# Designing an antibody against beta-L-arabinobiosidase

The target is beta-L-arabinobiosidase (HypBA2) from Bifidobacterium longum subsp. longum.

Target sequence: TNVDSASKSTTNVAKDADVTGTTYAEKDTNYPAKNAVDGKTVMESFWGTKGSENKTDTLNIKFKDGKQKIDDIRLYFYQSSSSQTISGYAEPANYKLEYQKDDGTWAPIADQVRTPNYAGANYNRIQFTPVETTTIRVTFTPQAGMAVGVKEIEAYNT

Starting antibody Fv: VH: QVQLVQSGAEVKKPGASVKVSCKAFGYTFTGYYLHWVRQAPGQGLEWVGWINPYSGGTNYAQKFQGRVTMTRDTSISTAYMELSRLRSDDTAVYYCARDSYGLDAFDIWGQGTMVTVSS VL: DIQMTQSPSSVSASVGDRVTIACRASQSISTYLNWYQQRPGKAPQLLIYAASSLQSGVPSRFSGSGSGTDFTLTINSLQPEDFATYYCQQSYSYPYTFGGGTKLEIK

In silico complex, binder last:
Amino acid sequence: TNVDSASKSTTNVAKDADVTGTTYAEKDTNYPAKNAVDGKTVMESFWGTKGSENKTDTLNIKFKDGKQKIDDIRLYFYQSSSSQTISGYAEPANYKLEYQKDDGTWAPIADQVRTPNYAGANYNRIQFTPVETTTIRVTFTPQAGMAVGVKEIEAYNT
Amino acid sequence: QVQLVQSGAEVKKPGASVKVSCKAFGYTFTGYYLHWVRQAPGQGLEWVGWINPYSGGTNYAQKFQGRVTMTRDTSISTAYMELSRLRSDDTAVYYCARDSYGLDAFDIWGQGTMVTVSS
Amino acid sequence: DIQMTQSPSSVSASVGDRVTIACRASQSISTYLNWYQQRPGKAPQLLIYAASSLQSGVPSRFSGSGSGTDFTLTINSLQPEDFATYYCQQSYSYPYTFGGGTKLEIK
Repeated sequence: TNVDSASKSTTNVAKDADVTGTTYAEKDTNYPAKNAVDGKTVMESFWGTKGSENKTDTLNIKFKDGKQKIDDIRLYFYQSSSSQTISGYAEPANYKLEYQKDDGTWAPIADQVRTPNYAGANYNRIQFTPVETTTIRVTFTPQAGMAVGVKEIEAYNT
Repeated sequence: QVQLVQSGAEVKKPGASVKVSCKAFGYTFTGYYLHWVRQAPGQGLEWVGWINPYSGGTNYAQKFQGRVTMTRDTSISTAYMELSRLRSDDTAVYYCARDSYGLDAFDIWGQGTMVTVSS
Repeated sequence: DIQMTQSPSSVSASVGDRVTIACRASQSISTYLNWYQQRPGKAPQLLIYAASSLQSGVPSRFSGSGSGTDFTLTINSLQPEDFATYYCQQSYSYPYTFGGGTKLEIK
């Protein structure tokens, strides 16, 4: 494994992660949760929440190679435009980042520095005090009248 | 140091409007949501809503929807909360508070602005 | 909306006592539970975030515990400056909501 408190890596450990536990993952087969971890940031490869009756939706990312040390998450949102056939998507109003502790409970990721500070329309980089975990999850609050599309989530140890 | 400084106390008649200001010092104003929380005399705390100072986007508690407007002026690092059609039960101290993403908590509070609504 | 219920509504205690304040959420809020201290005439100040993490500068006699729906603030060895009202607050979902407060009176 590459779980090592002294190691740094340019490897995206979220790629091909197990997304089981993601809310609304199976209600829209065109925009399934696996699209958020497939390594593609193209417009039609995203996890989409359009049609969800949930007040929030959560993307669950269990790392393929088990426990990892991470300090850097990158989120890429899909947004609709007038020239697109896919409508109703915008960046979320808010997103909450959590990691799973060894006892199976969840904790917020502390000491975040977000670039941009609020959810950016496309690219978002979140740097934080390193955590060691097998699983992260992100809970999205959509803007009023909109759905959330996540083109990709990446996780690094930088 | 990091602080939020609010405008002074206001006395208003029922039916009027009030606009409270909240000026940020010592940190990047557009980097944090700013929330408004009120406290009626002898009572607990009640969330009014937030503004995203970067985009200008807002979210209001349903109780205040249609009566509250939150705005900001990024050139002077100042947020505003305007409450219209005032009634006596709007009498309260109004606080602005900074929401820290890493904490999901209000880590910096303004000193409060007393708004008194009486005839 | 998530209702937050605090108990007791007031407590009278002596310097040096251990005081415990409870907060219950109407649904699970994970660990998104904060505690604030409000001294008379002052704005609230953050004590504890994420249920159990002490804010910078807060004395170690304050501690928080709990997850899900049941949370506790504990003050070990109460000091005169701890005379205040204490509020819990959930930051799990909008609208953010507060408990009704617990007024701590020092004999």

Every structure and outcome here is a computed prediction, and none has been measured in the lab.

## The heavy-chain loops

Q: What happens with Y to N at position H:54 and Y to W at position H:101? (H: and L: mark the antibody's heavy and light chains, target residues have no prefix, and each chain is numbered sequentially.) The starting design has no reliable placement on the target, so neither tyrosine has known contacts.

A: The variant is just as poor by the score and still has no reliable placement. The starting design remains the reference, the best design so far, on which each new variant is built.

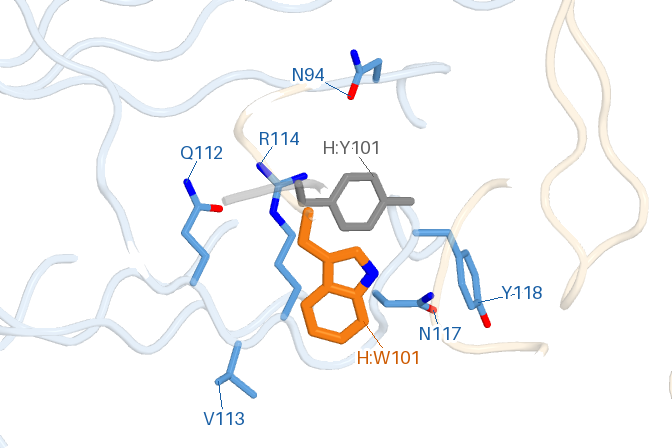
Y to W at position H:101 is shown with target Q112, R114, N117 and Y118, the old side chain in gray, the new in orange and the target's residues in blue. Dashes in these pictures mark polar contacts in a single prediction; the description keeps to bonds found in a majority of the models.

Q: What about Y to H at position H:32, S to R at position H:100 and Y to W at position H:101? None of the old residues has an identifiable partner.

A: The mutations are predicted to make no difference. The antibody's position stays uncertain, leaving no contacts to interpret.

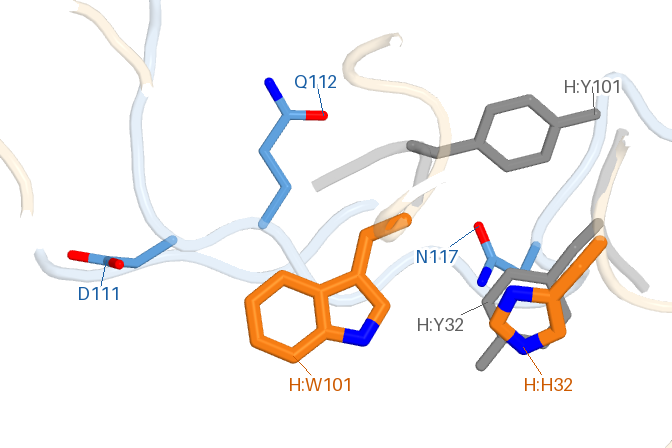
Y to W at position H:101 and Y to H at position H:32 appear with target D111, Q112 and N117, the old binder overlaid on the new pose.

Q: Suppose Y to N at position H:54 and Y to W at position H:101 come with L to Y at position H:103 and S to Y at position L:93, again with no old contacts to go on?

A: The result is equally poor, the placement is still unresolved, and the reference stays.

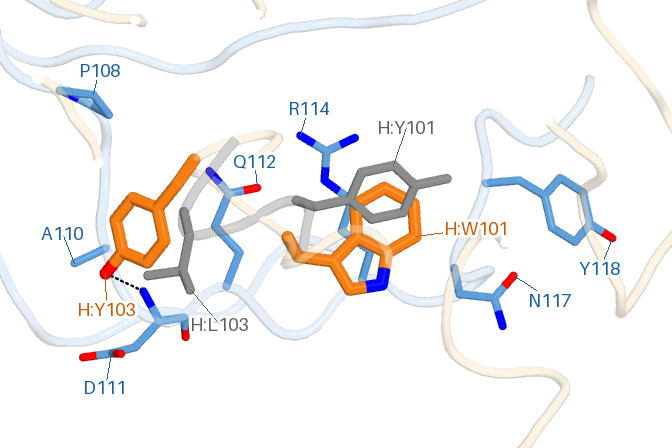
Y to W at position H:101 and L to Y at position H:103 are shown with target P108, D111, Q112, R114 and Y118.

## The first and third light-chain loops

Q: What comes of Q to E at position L:27, T to S at position L:31 and Y to W at position L:92? These residues also have no established contacts.

A: This variant is far superior by the score and becomes the reference, carrying all three mutations forward. The antibody now has a defined site: L:W92 lies against target K96 and T139, L:S31 rests on P108, and L:E27 makes no lasting contact.

Tryptophan's broad ring suits the hydrocarbon stretch of a lysine, and a small serine may fit comfortably beside proline. Because the mutations arrive together, none can take the credit alone.

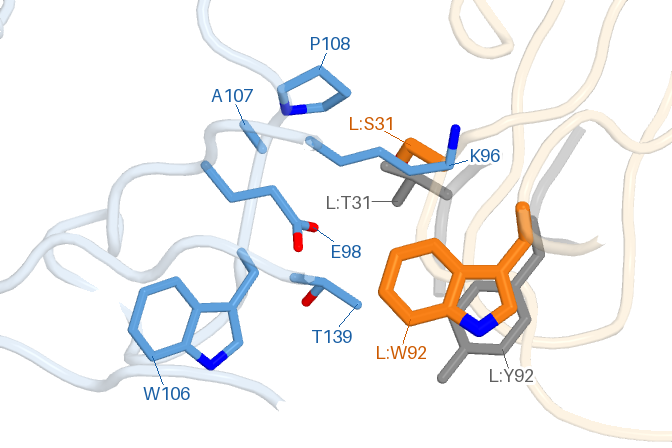
Y to W at position L:92 and T to S at position L:31 are shown with target K96, E98, P108 and T139.

## The target surface from P108 to Y118

Q: How does the design fare with G to H at position H:31 and Y to T at position H:32? The backbone of H:G31 hydrogen-bonds to target N117, which H:Y32 only grazes.

A: It is inferior by the score, and the pair is dropped. H:H31 keeps a backbone bond to N117, and H:T32 packs against that residue. Hydrogen bonds form elsewhere, but H:Y101 loses its packing on N117, L:W92 comes off T139, and the salt bridge from H:D104 to K96 breaks. Together, those losses may outweigh the gains.

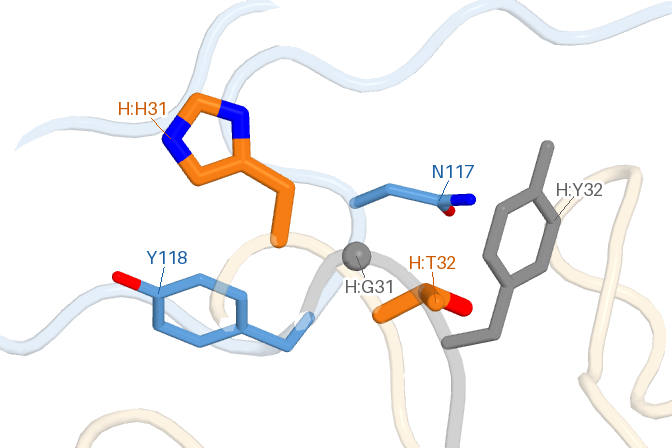
G to H at position H:31 and Y to T at position H:32 are shown with target N117 and Y118.

Q: What does G to A at position H:102 do? This glycine, in the third heavy-chain loop, brushes target Q112 and R114.

A: It is predicted to be harmless, but brings no gain and is not kept. The alanine only skims Q112, while H:W50 loses its packing on A93 and L:Y94 lets go of N94. The added methyl group seems to find little to hold in this setting.

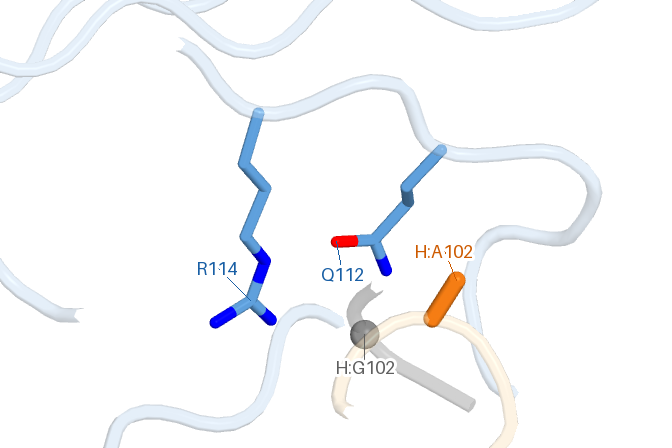
G to A at position H:102 is shown with target Q112 and R114.

Q: And S to R at position L:53, where the serine of the second light-chain loop has no persistent partner?

A: The variant is about level with the reference, which stays. L:R53 packs against target A110 and forms a salt bridge with D111. Meanwhile, the bridge from H:D104 to K96 disappears, along with some packing on N117 and T139. The new charge pair appears to be part of an even trade.

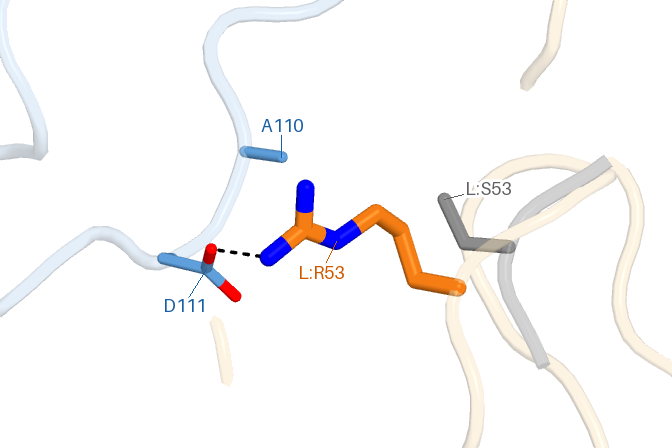
S to R at position L:53 is shown with target A110 and D111.

Q: What follows from L to Y at position H:103? The leucine sits in the third heavy-chain loop without consistently reaching the target.

A: This mutation is predicted to be helpful and joins the reference. H:Y103 packs against target P108 and Q112 and hydrogen-bonds to the backbone of I109, D111 and Q112. Tyrosine probably suits this target loop because it pairs a flat packing surface with a hydroxyl that can meet exposed backbone groups, which leucine's side chain cannot do.

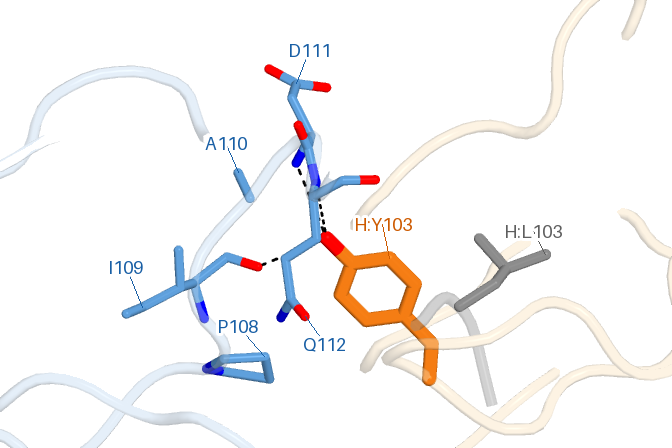
L to Y at position H:103 is shown with target P108 through Q112.

## The third heavy-chain loop and its neighbors

Q: What is the effect of G to S at position H:31 with Y to H at position H:101? H:G31 bonds to target N117 through its backbone, and H:Y101 lies against N117 and Y118.

A: The variant is far inferior by the score and is discarded. H:S31 makes only glancing contact with N117 and Y118, as does H:H101 with Q112 and N117. H:Y103 loses its bonds to the D111 and Q112 backbone, and the K96 salt bridge breaks, although H:Y33 and H:N52 gain packing on Y118. The smaller histidine may support the loop less well, but the serine could share the blame.

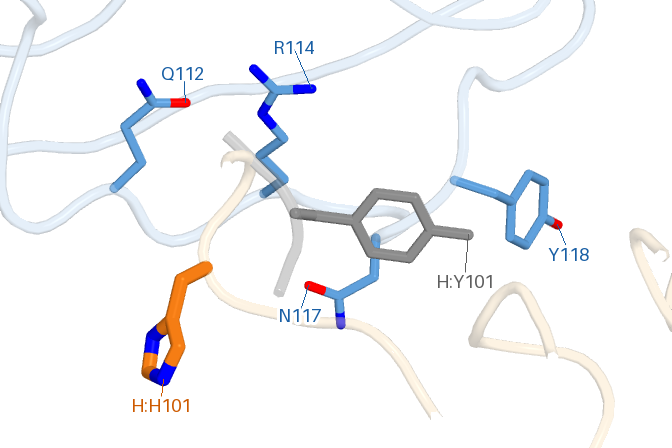
Y to H at position H:101 is shown with target Q112, R114, N117 and Y118.

Q: How about D to Y at position H:104, replacing the aspartate that forms a salt bridge with target K96?

A: The swap is predicted to be harmful, so the aspartate stays. The tyrosine packs along N94, Y95 and K96 and hydrogen-bonds to R114 and the Y95 backbone. However, the charge pairing with K96 is gone, and H:Y103 loses its hold on P108 and the Q112 backbone. A bulky ring here may make its contacts at its neighbor's expense.

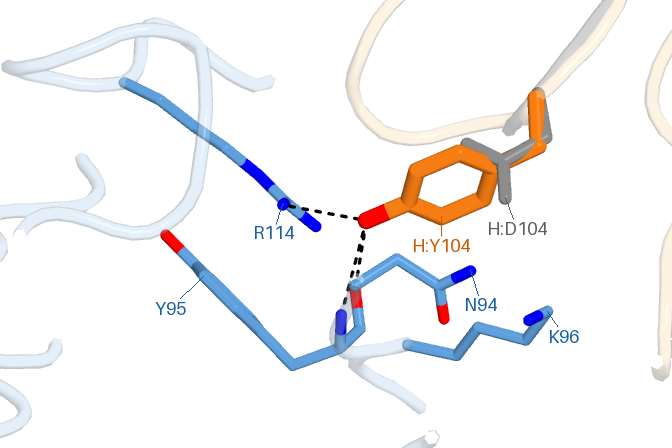
D to Y at position H:104 is shown with target N94, Y95, K96 and R114.

Q: What if G to N at position H:57, Y to H at position H:101 and S to R at position L:53 are combined? Of the old residues, only H:Y101 has steady contacts, with target N117 and Y118.

A: By the score, the combination is inferior, and the reference is unchanged. H:N57 hydrogen-bonds to E91 and L:R53 pairs with D111, but H:H101 merely brushes Q112. H:G31 loses its bond to N117, and H:Y103 again gives up contacts. Both variants with histidine at H:101 disturb H:Y103, which suggests that the tyrosines work together, though neither variant isolates the mutation.

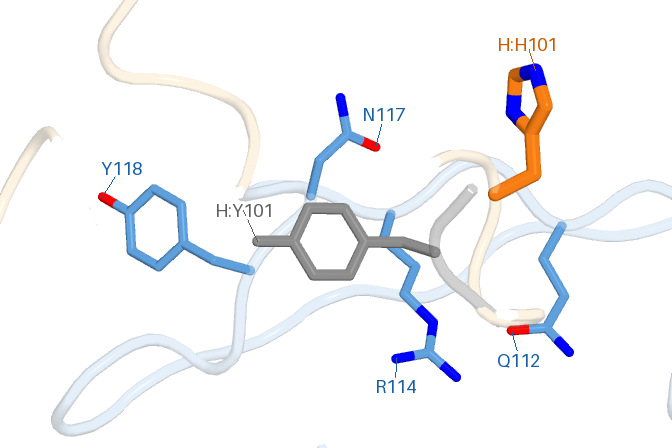
Y to H at position H:101 appears alongside target Q112, R114, N117 and Y118.

Q: What does G to A at position H:102 do in the current reference? The glycine still makes only faint contact with target Q112 and R114.

A: Here it is superior by the score and is carried forward. H:A102 packs against Q112. Target Y118 loses H:Y54 but gains packing from H:Y33 and H:D99, plus a hydrogen bond from the latter.

The earlier, neutral alanine variant differs only in having leucine at H:103. The tyrosine plausibly holds the loop where the methyl group becomes useful.

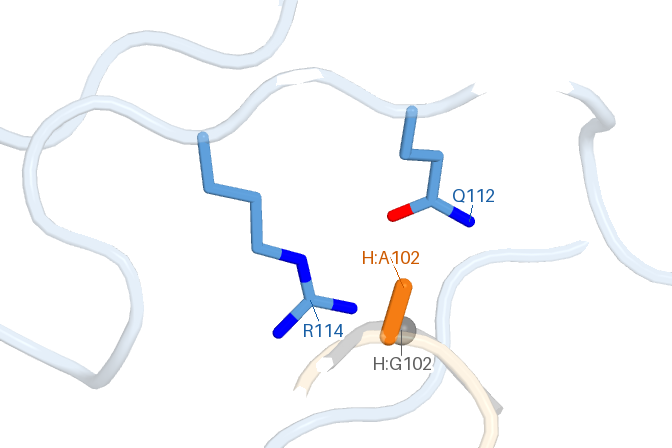
G to A at position H:102 appears alongside target Q112 and R114.

## The contacts at N117 and K96

Q: What happens with G to F at position H:31 and W to H at position L:92? H:G31 has its backbone bond to target N117, while L:W92 packs against K96 and T139 and bonds to K96 through its own backbone.

A: The pair is predicted to be very harmful and is not kept. The antibody no longer has a dependable placement, so no new contacts explain the result. Phenylalanine may crowd N117, histidine may cover K96 too sparsely, or both.

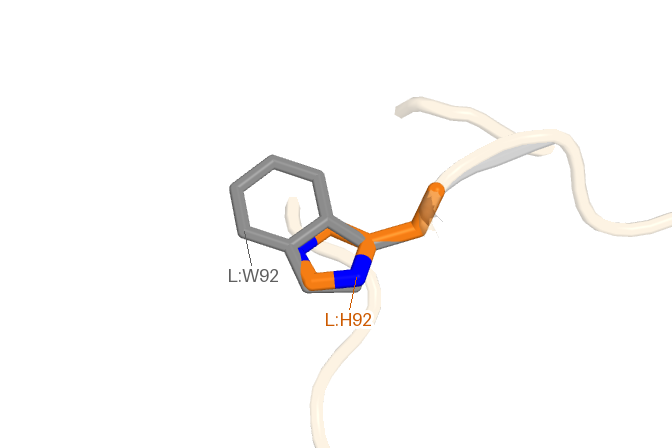
W to H at position L:92 is shown with the old binder overlaid on the new pose.

Q: What about Y to S at position H:32, where the tyrosine lightly touches target N117 and Y118?

A: The variant is inferior by the score, so the tyrosine remains. H:S32 hydrogen-bonds to N117, and other contacts form nearby, but H:D99 loses Y118 and H:Y101 stops packing on R114. The ring may matter by bracing the third heavy-chain loop, which would also fit the earlier variant with threonine here.

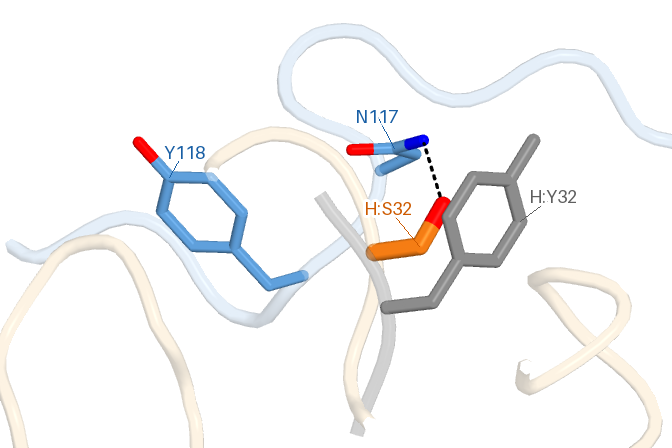
Y to S at position H:32 is shown with target N117 and Y118.

## The whole interface

The best design is the reference that gained alanine at H:102. It also carries H:Y103, L:E27, L:S31 and L:W92. It is far superior to the start by the score, with a confidently predicted interface.

Its sequence: VH: QVQLVQSGAEVKKPGASVKVSCKAFGYTFTGYYLHWVRQAPGQGLEWVGWINPYSGGTNYAQKFQGRVTMTRDTSISTAYMELSRLRSDDTAVYYCARDSYAYDAFDIWGQGTMVTVSS VL: DIQMTQSPSSVSASVGDRVTIACRASESISSYLNWYQQRPGKAPQLLIYAASSLQSGVPSRFSGSGSGTDFTLTINSLQPEDFATYYCQQSWSYPYTFGGGTKLEIK

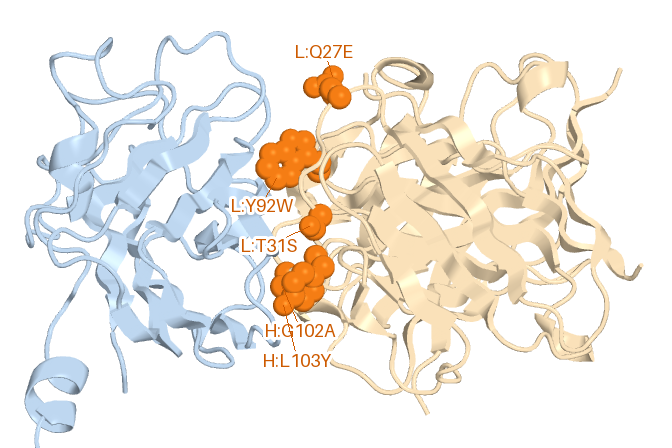
The whole complex is shown with the target in pale blue, the binder in pale orange and the side chains that differ from the start as orange spheres.

Around target K96, the predictions favor aromatic packing and a complementary charge. L:W92 and L:Y32 lie against the lysine, and H:D104 supplies the salt bridge. Nearby, small L:S31 meets P108, while L:S30 and L:Y94 hydrogen-bond to E98 and N94, respectively.

From P108 to Y118, they favor tyrosine at H:103 to reach the target backbone, alanine beside it at H:102 to meet Q112, and tyrosine at H:101 to cover R114, N117 and Y118. Aromatic H:Y33 and polar H:D99 also hold Y118, and glycine at H:31 bonds to N117 through its backbone.

The predictions argue against a small side chain at H:32 or tyrosine at H:104. They also disfavor replacing H:G31 or placing histidine at H:101 or L:92, although those mutations appear only in combinations. A new hydrogen bond or salt bridge is no guarantee of better predicted binding, especially when it unsettles the contacts of the third heavy-chain loop.